# Nanobody variants against a helix-turn-helix protein

The target is a helix-turn-helix conjugative transposon-like domain-containing protein from Eubacteriales.

Target sequence: MREPIHKGKDLPPIGVLRAASGGDSEAMERVLRYYDDYMSRLCTRTLYDKDGTPHVCVDAHMKRCLEIRLIRAVMRA

Starting nanobody, numbered sequentially along the chain: QLQLVESGGGLVQAGGSMRLSCAASRNTGFYVVGWHRQAPGKQRELVAKIFLLLTFYADSVKGRFTISRDNTKNTVYLQMNSLKVEDTAVYYCAATSVFQDETYWGQGTQVTVSS

Co-folded model of the target and the binder:
């Protein structure tokens, strides 16, 4: 599992994190974008069509649930 | 499966300092990592927690305790200064997954503050 926040260099700046924690929606959007690829990978599923052909899809409902969890973690820190 | 091992506890005189360590078996970047404590006859209480660079402290420890993280060692620290007898407790490290709603606990380390 890829863990982008452990590289140090990829973390959102502390000012962005503090603004997001304080309710700044633009700053929160930056935090969500930072984790977007990771969240999408957690929500990726393989679905098969009528012919048996595989299609890789992101489960949008699951991804929104993960976004909400991330927002809560940032707001309640 | 995340394993947490606390260390650094022991006996210290009031006014002294101590640093606790919580070593994780793997990267904890997607976890809220916190220190909890439980004194005899009391409920376990949150002391401090850290997520990314954001920190939170219980009112009873603000200004005396500092939580920090070293991601290169998968370790979270609790620096405890100006210790008081009422800080005596078993201190537990806990990590709660942001995305998977699971909490892992360490086995605890005893901190005893003598007068």
């Amino acid at each position: 599992m890829r863990e982008p926040i452990h590289k140090g260099k990829d973390l959102p700046p502390i000012g962005v994190l503090r603004a997001a924690s304080g309710g700044d929606s633009e700053a929160m959007e930056r935090v969500l974008r930072y984790y977007d690829d990771y969240m999408s990978r957690l929500c990726t599923r393989t679905l098969y069509d009528k012919d048996g052909t595989p299609h890789v899809c992101v489960d949008a409902h699951m991804k929104r649930c993960l976004e909400i969890r991330l927002i809560r973690a940032v707001m309640r820190a | 499966q995340l394993q947490l091992v606390e260390s650094g506890g022991g006996l210290v005189q009031a006014g002294g300092s101590m640093r606790l360590s919580c070593a994780a078996s793997r990267n904890t970047g997607f976890y809220v990592v916190g220190w909890h404590r439980q004194a005899p006859g009391k409920q376990r209480e949150l002391v401090a927690k850290i997520f990314l660079l954001l920190t939170f402290y219980a009112d009873s420890v603000k200004g005396r305790f500092t939580i920090s993280r070293d991601n290169t060692k998968n370790t979270v620290y609790l620096q405890m200064n100006s210790l008081k007898v009422e800080d005596t407790a078993v201190y537990y490290c806990a990590a709660t997954s942001v995305f998977q709603d699971e909490t892992y606990w360490g086995q605890g380390t005893q901190v005893t503050v003598s007068s």

All structures and binding effects here are model predictions, and experiments might show something different.

Round 1. The mutation is G29->D in CDR1, where the glycine has no steady contact with the target. Predicted affinity rises, and the variant becomes the incumbent. Binder D29 only grazes target L11, but binder L53 now rests on that leucine too. Replacing a flexible glycine may help by steadying the loop.

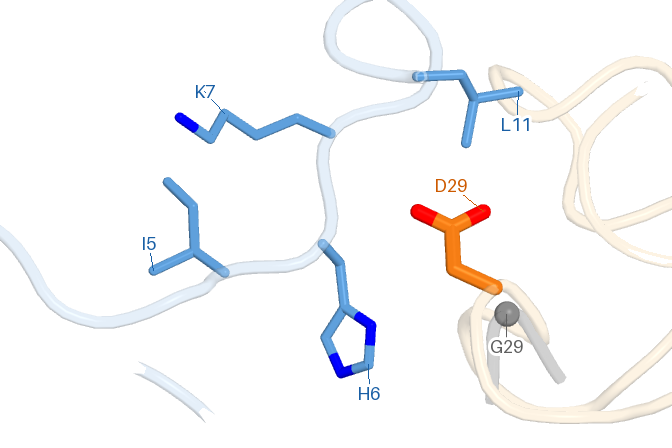
G29->D, with the old residue in gray, the new one in orange, and target I5, H6, K7 and L11 in blue. These views use one predicted model apiece and draw its polar contacts as dashes; a bond that most other predictions lack is treated as absent in the text.

Round 2. F99->G removes a CDR3 ring that sits among target Y38, M39, L42 and L66. The modelled interaction gets much weaker, and F99 stays. The variant cannot be placed on the target with confidence, probably because glycine leaves this hydrophobic pocket empty and loosens the loop.

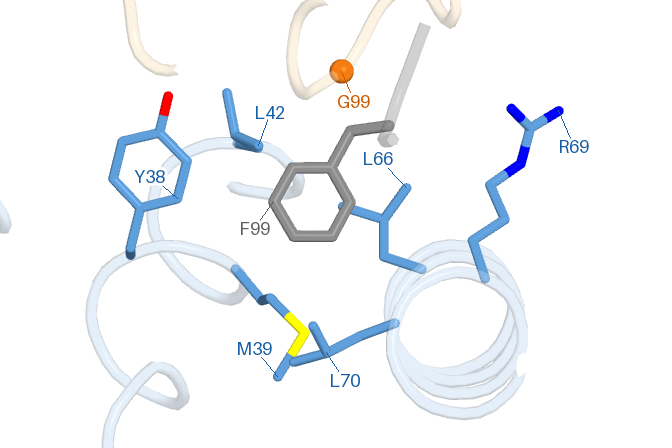
F99->G laid onto the earlier design's pose, with target Y38, M39, L42 and L66.

Round 3. K49->W replaces a CDR2 lysine that just brushes target R76. Predicted affinity falls sharply, so the lysine is kept. The tryptophan lies against target A73, and the binder adopts a different pose, which suggests that the bulky ring does not fit the original arrangement.

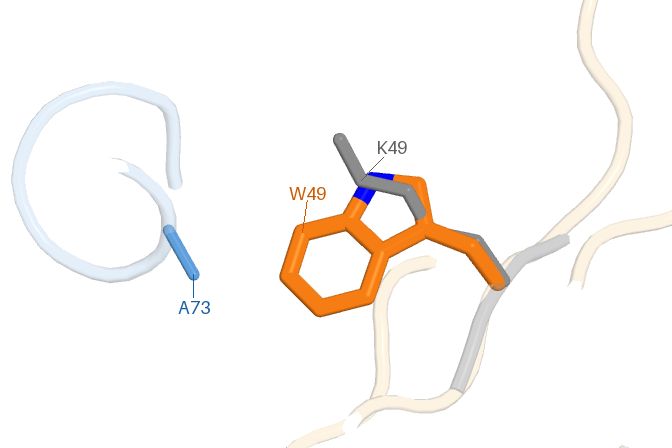
K49->W beside target A73, with the old binder laid onto the new pose.

Round 4. F30->L changes a CDR1 residue that lies against target Y35 and Y38. The mutation is computed to be unfavorable, and the incumbent stands. Leucine reaches only Y38. Elsewhere, binder L52 gains target L11, and binder V98 trades target R69 for L70. The lost contact with Y35 may be the main cost.

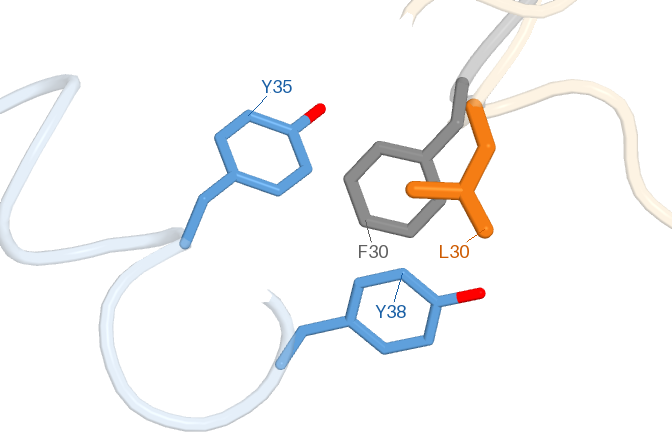
F30->L next to target Y35 and Y38.

Round 5. F56->K replaces a CDR2 phenylalanine that has no lasting contact with the target. Predicted affinity increases, and K56 joins D29 in the incumbent. The lysine donates a hydrogen bond to the backbone of target R76 and leans on A77, while binder L54 loses target S21. A long, flexible donor seems better suited than a ring to the exposed backbone where the target's last helix ends.

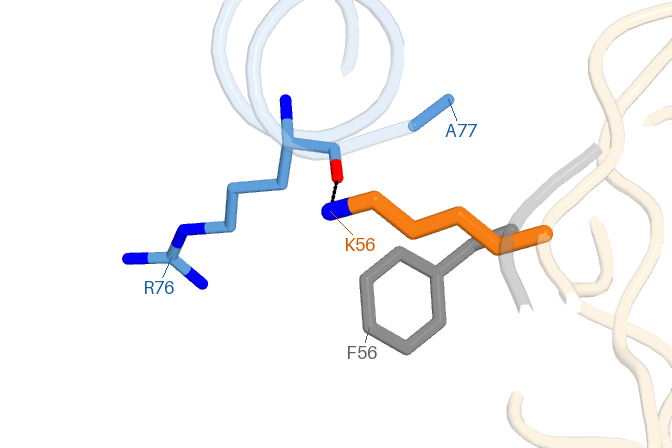
F56->K with target R76 and A77.

Round 6. L53->I in CDR2 comes together with D101->T in CDR3. The leucine touches target L11, I14 and L17, and the aspartate forms a salt bridge with target R69. The pair is predicted to be very harmful and is dropped. Binder I53 loses L11, and T101 hardly reaches R69. Binder K56 also loses its hydrogen bond, though L54 and F99 gain target S21 and L70 respectively. Either the altered branching or the lost charge could contribute, and this round cannot separate them.

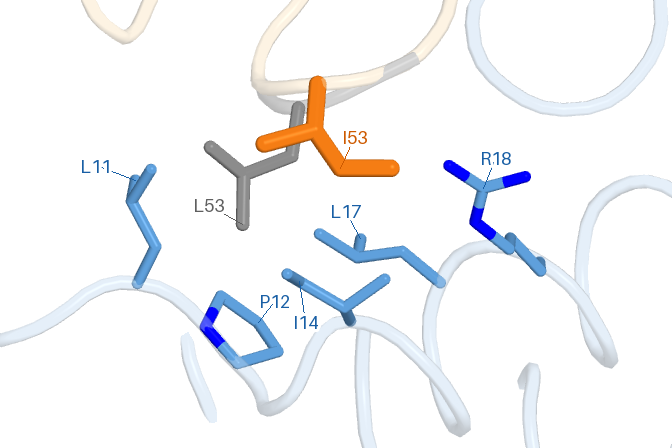
L53->I among target L11, P12, I14, L17 and R18.

Round 7. L54->Y alters a CDR2 leucine nestled among target L17, R18, V74 and A77. Predicted affinity decreases steeply, and the incumbent is unchanged. No reliable pose emerges. The space between these two target helices is probably too tight for a large ring with a polar tip.

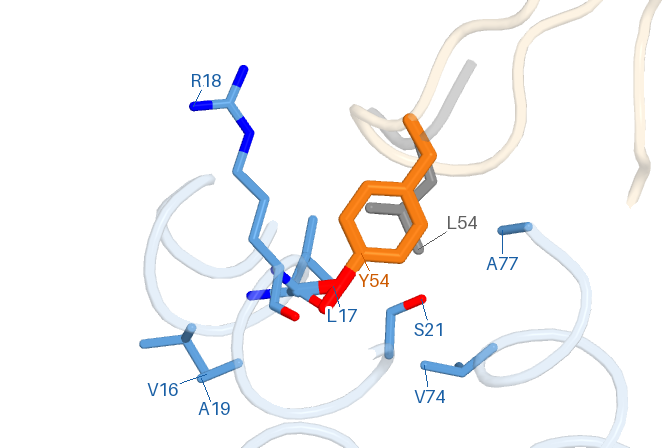
L54->Y with target L17, R18, S21, V74 and A77.

Round 8. L54->I puts an isomer in place of the same leucine, again facing target L17, R18, V74 and A77. The modelled interaction gets weaker, so L54 remains. Isoleucine keeps all these partners except R18, and binder K56 loses its hydrogen bond to target R76. Since size and hydrophobicity hardly change, the site appears sensitive to where the side chain branches.

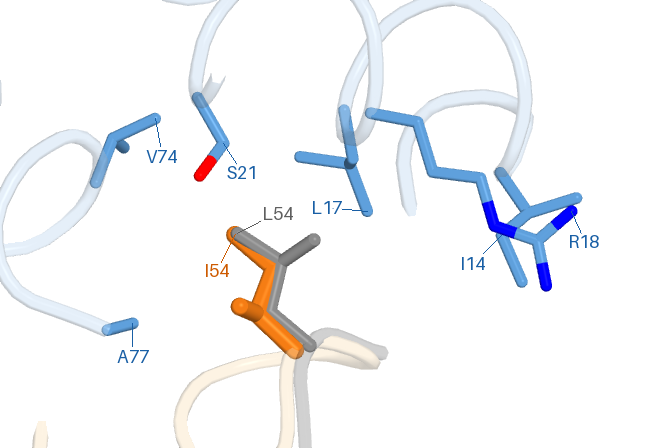
L54->I among target I14, L17, R18, S21, V74 and A77.

Round 9. F51->S in CDR2 is paired with D101->I in CDR3. The ring covers target L70, A73 and V74, and the aspartate pairs with target R69. The combination is computed to be strongly unfavorable and is not kept. It yields no dependable pose. Losing a hydrophobic contact along with a charge pair is a plausible cause, but the share of each is unknown.

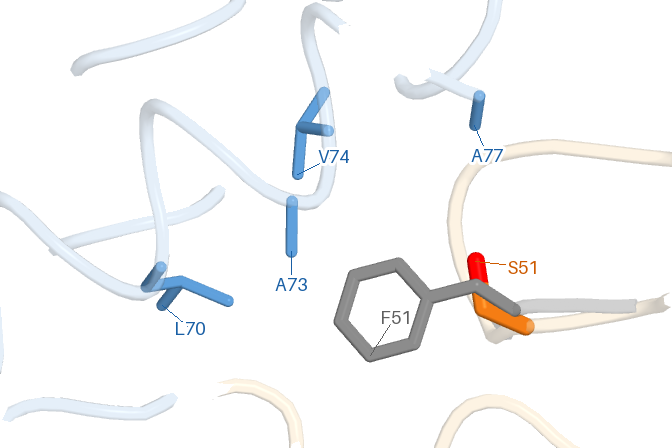
F51->S laid onto the earlier design's pose, with target L70, A73, V74 and A77.

Round 10. S97->D adds a charge in CDR3, where the serine lightly touches target E3. Predicted affinity falls, and the serine stays. The aspartate finds no steady partner. Binder F99 gains target L70, but binder R26 and D101 lose their salt bridges to target E3 and R69, and binder D29 loses a hydrogen bond to target H6. Repulsion between the new carboxylate and E3 may unsettle these polar contacts.

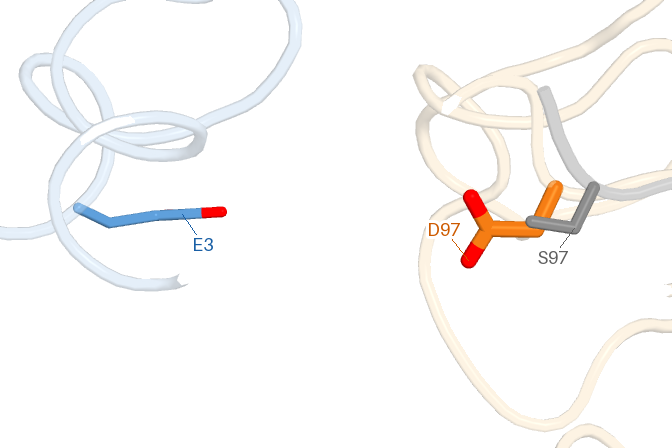
S97->D near target E3.

Round 11. F99->Y adds a hydroxyl to the CDR3 ring held by target Y38, M39, L42 and L66. This is predicted to be highly harmful, and the incumbent keeps F99. The variant has no trustworthy pose. Burying a hydroxyl without a hydrogen-bond partner is costly, and the pocket may also lack room for it.

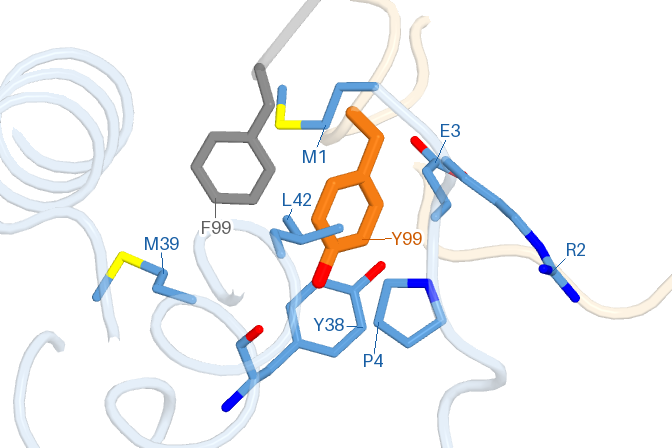
F99->Y laid onto the earlier design's pose, with target M1 to P4, Y38, M39 and L42.

Round 12. F51->V shortens the CDR2 side chain that spans target L70, A73 and V74. The modelled interaction gets far weaker, and the mutation is discarded. Valine touches only A73. Although hydrophobic, it is probably too short to cover this face of the helix.

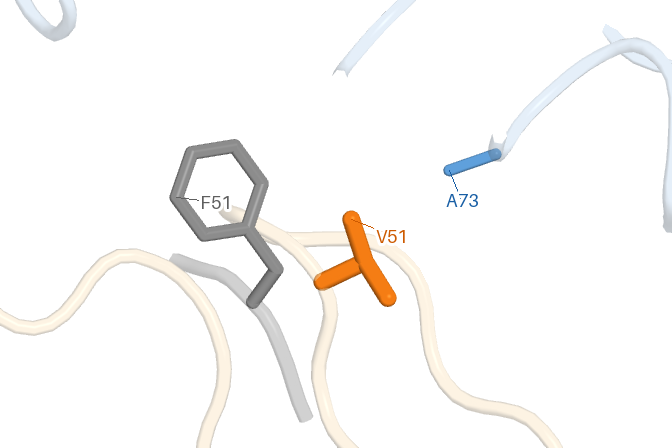
F51->V beside target A73, with the old binder laid onto the new pose.

Round 13. F30->L in CDR1 and F51->L in CDR2 are made together. The first ring touches target H6, Y35 and Y38, and the second target L70, A73 and V74. Predicted affinity rises, and both leucines enter the incumbent. Binder L30 holds both tyrosines, and L51 holds A73 and V74. Binder D29, L54 and V98 gain target L11, S21 and L70 respectively, while binder R26 loses its salt bridge to target E3. The smaller side chains may let the surrounding loops settle closer. F30->L alone is unfavorable in round 4, before K56 is present, so its effect may depend on context, or L51 may outweigh it.

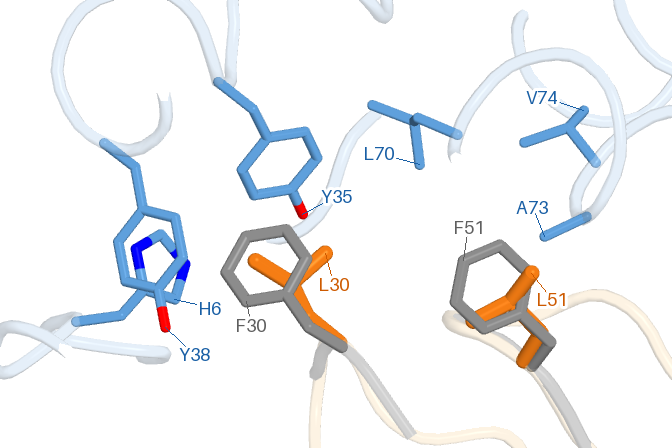
F30->L and F51->L with target H6, Y35, Y38, L70, A73 and V74.

Round 14. R26->Y replaces a CDR1 arginine that now has no stable partner on the target. Predicted affinity is about the same, and the incumbent stays. The tyrosine rests on target P4, and binder L51 gains target A77, but these added contacts bring no evident benefit.

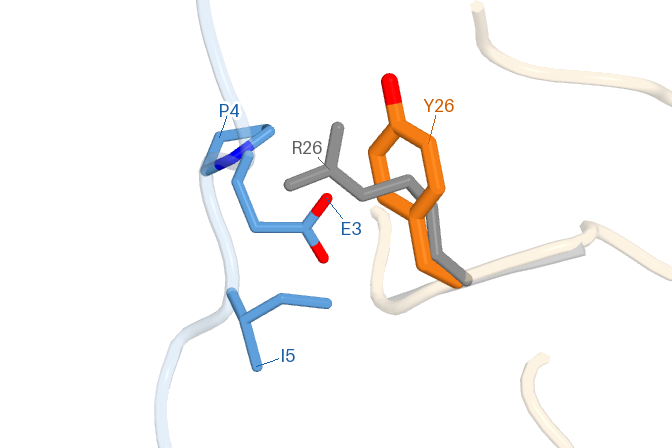
R26->Y near target E3, P4 and I5.

Round 15. D101->G removes the CDR3 side chain that forms the salt bridge with target R69. The mutation is predicted to be harmless but no real help, so D101 is retained. Glycine makes no steady contact, and binder V98 also loses R69. The bridge seems to add little, perhaps because water competes for both charges. That casts suspicion on L53->I and F51->S in rounds 6 and 9, although those rounds put different residues at position 101.

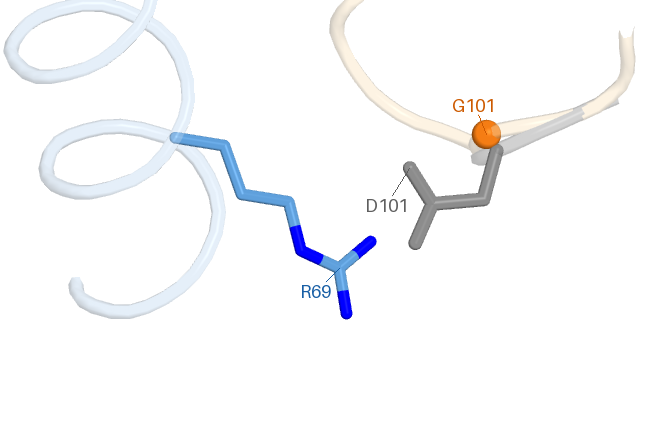
D101->G beside target R69.

Round 16. Y31->N changes a CDR1 tyrosine with no persistent target contact. The modelled interaction is essentially unchanged, and the incumbent keeps Y31. Asparagine does not engage the target either, which probably explains the indifference.

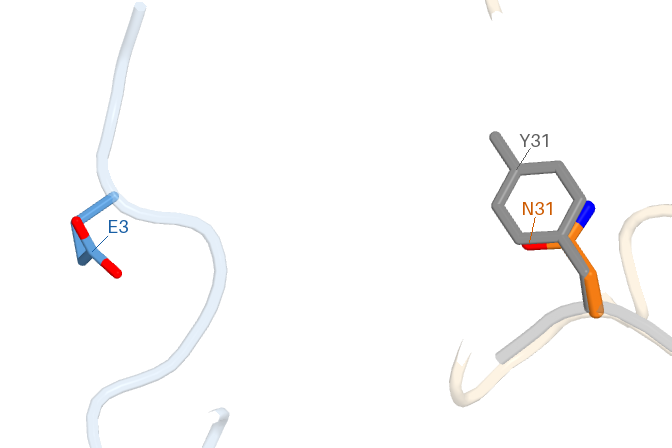
Y31->N with target E3.

The best design is the incumbent from round 13, carrying G29->D, F30->L, F51->L and F56->K. Its predicted affinity is far higher than that of the starting nanobody, and its interface is modelled with confidence.

Final sequence: QLQLVESGGGLVQAGGSMRLSCAASRNTDLYVVGWHRQAPGKQRELVAKILLLLTKYADSVKGRFTISRDNTKNTVYLQMNSLKVEDTAVYYCAATSVFQDETYWGQGTQVTVSS

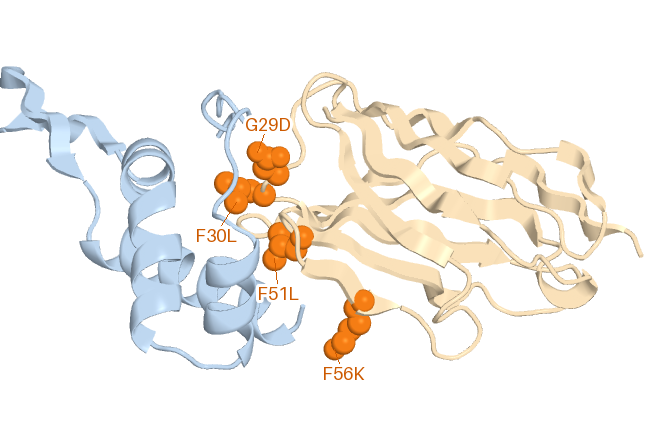
The whole final complex, with the target in pale blue, the binder in pale orange, and side chains that differ from the start as orange spheres.

The predictions favor a binder that meets this target's helices with closely fitted hydrophobic side chains. Binder position 99 wants phenylalanine for the pocket formed by target Y38, M39, L42, L66 and L70, with binder V98 alongside. A run of leucines at binder positions 51 to 54 covers target L11, I14, L17, R18, Y35, A73, V74 and A77. Position 51 appears to need at least the reach of leucine, and leucine at 30 is favored only in the variant that also has L51 and K56.

Around this core, the predictions favor aspartate at binder position 29, near target H6 and L11, and lysine at 56 to bond with the backbone of target R76. Binder positions 26, 31 and 101 each tolerate the single mutation tried. The changes to avoid in the binder are glycine or tyrosine at 99, short side chains at 51, tryptophan at 49, tyrosine or isoleucine at 54, probably isoleucine at 53, and a negative charge at 97 beside target E3.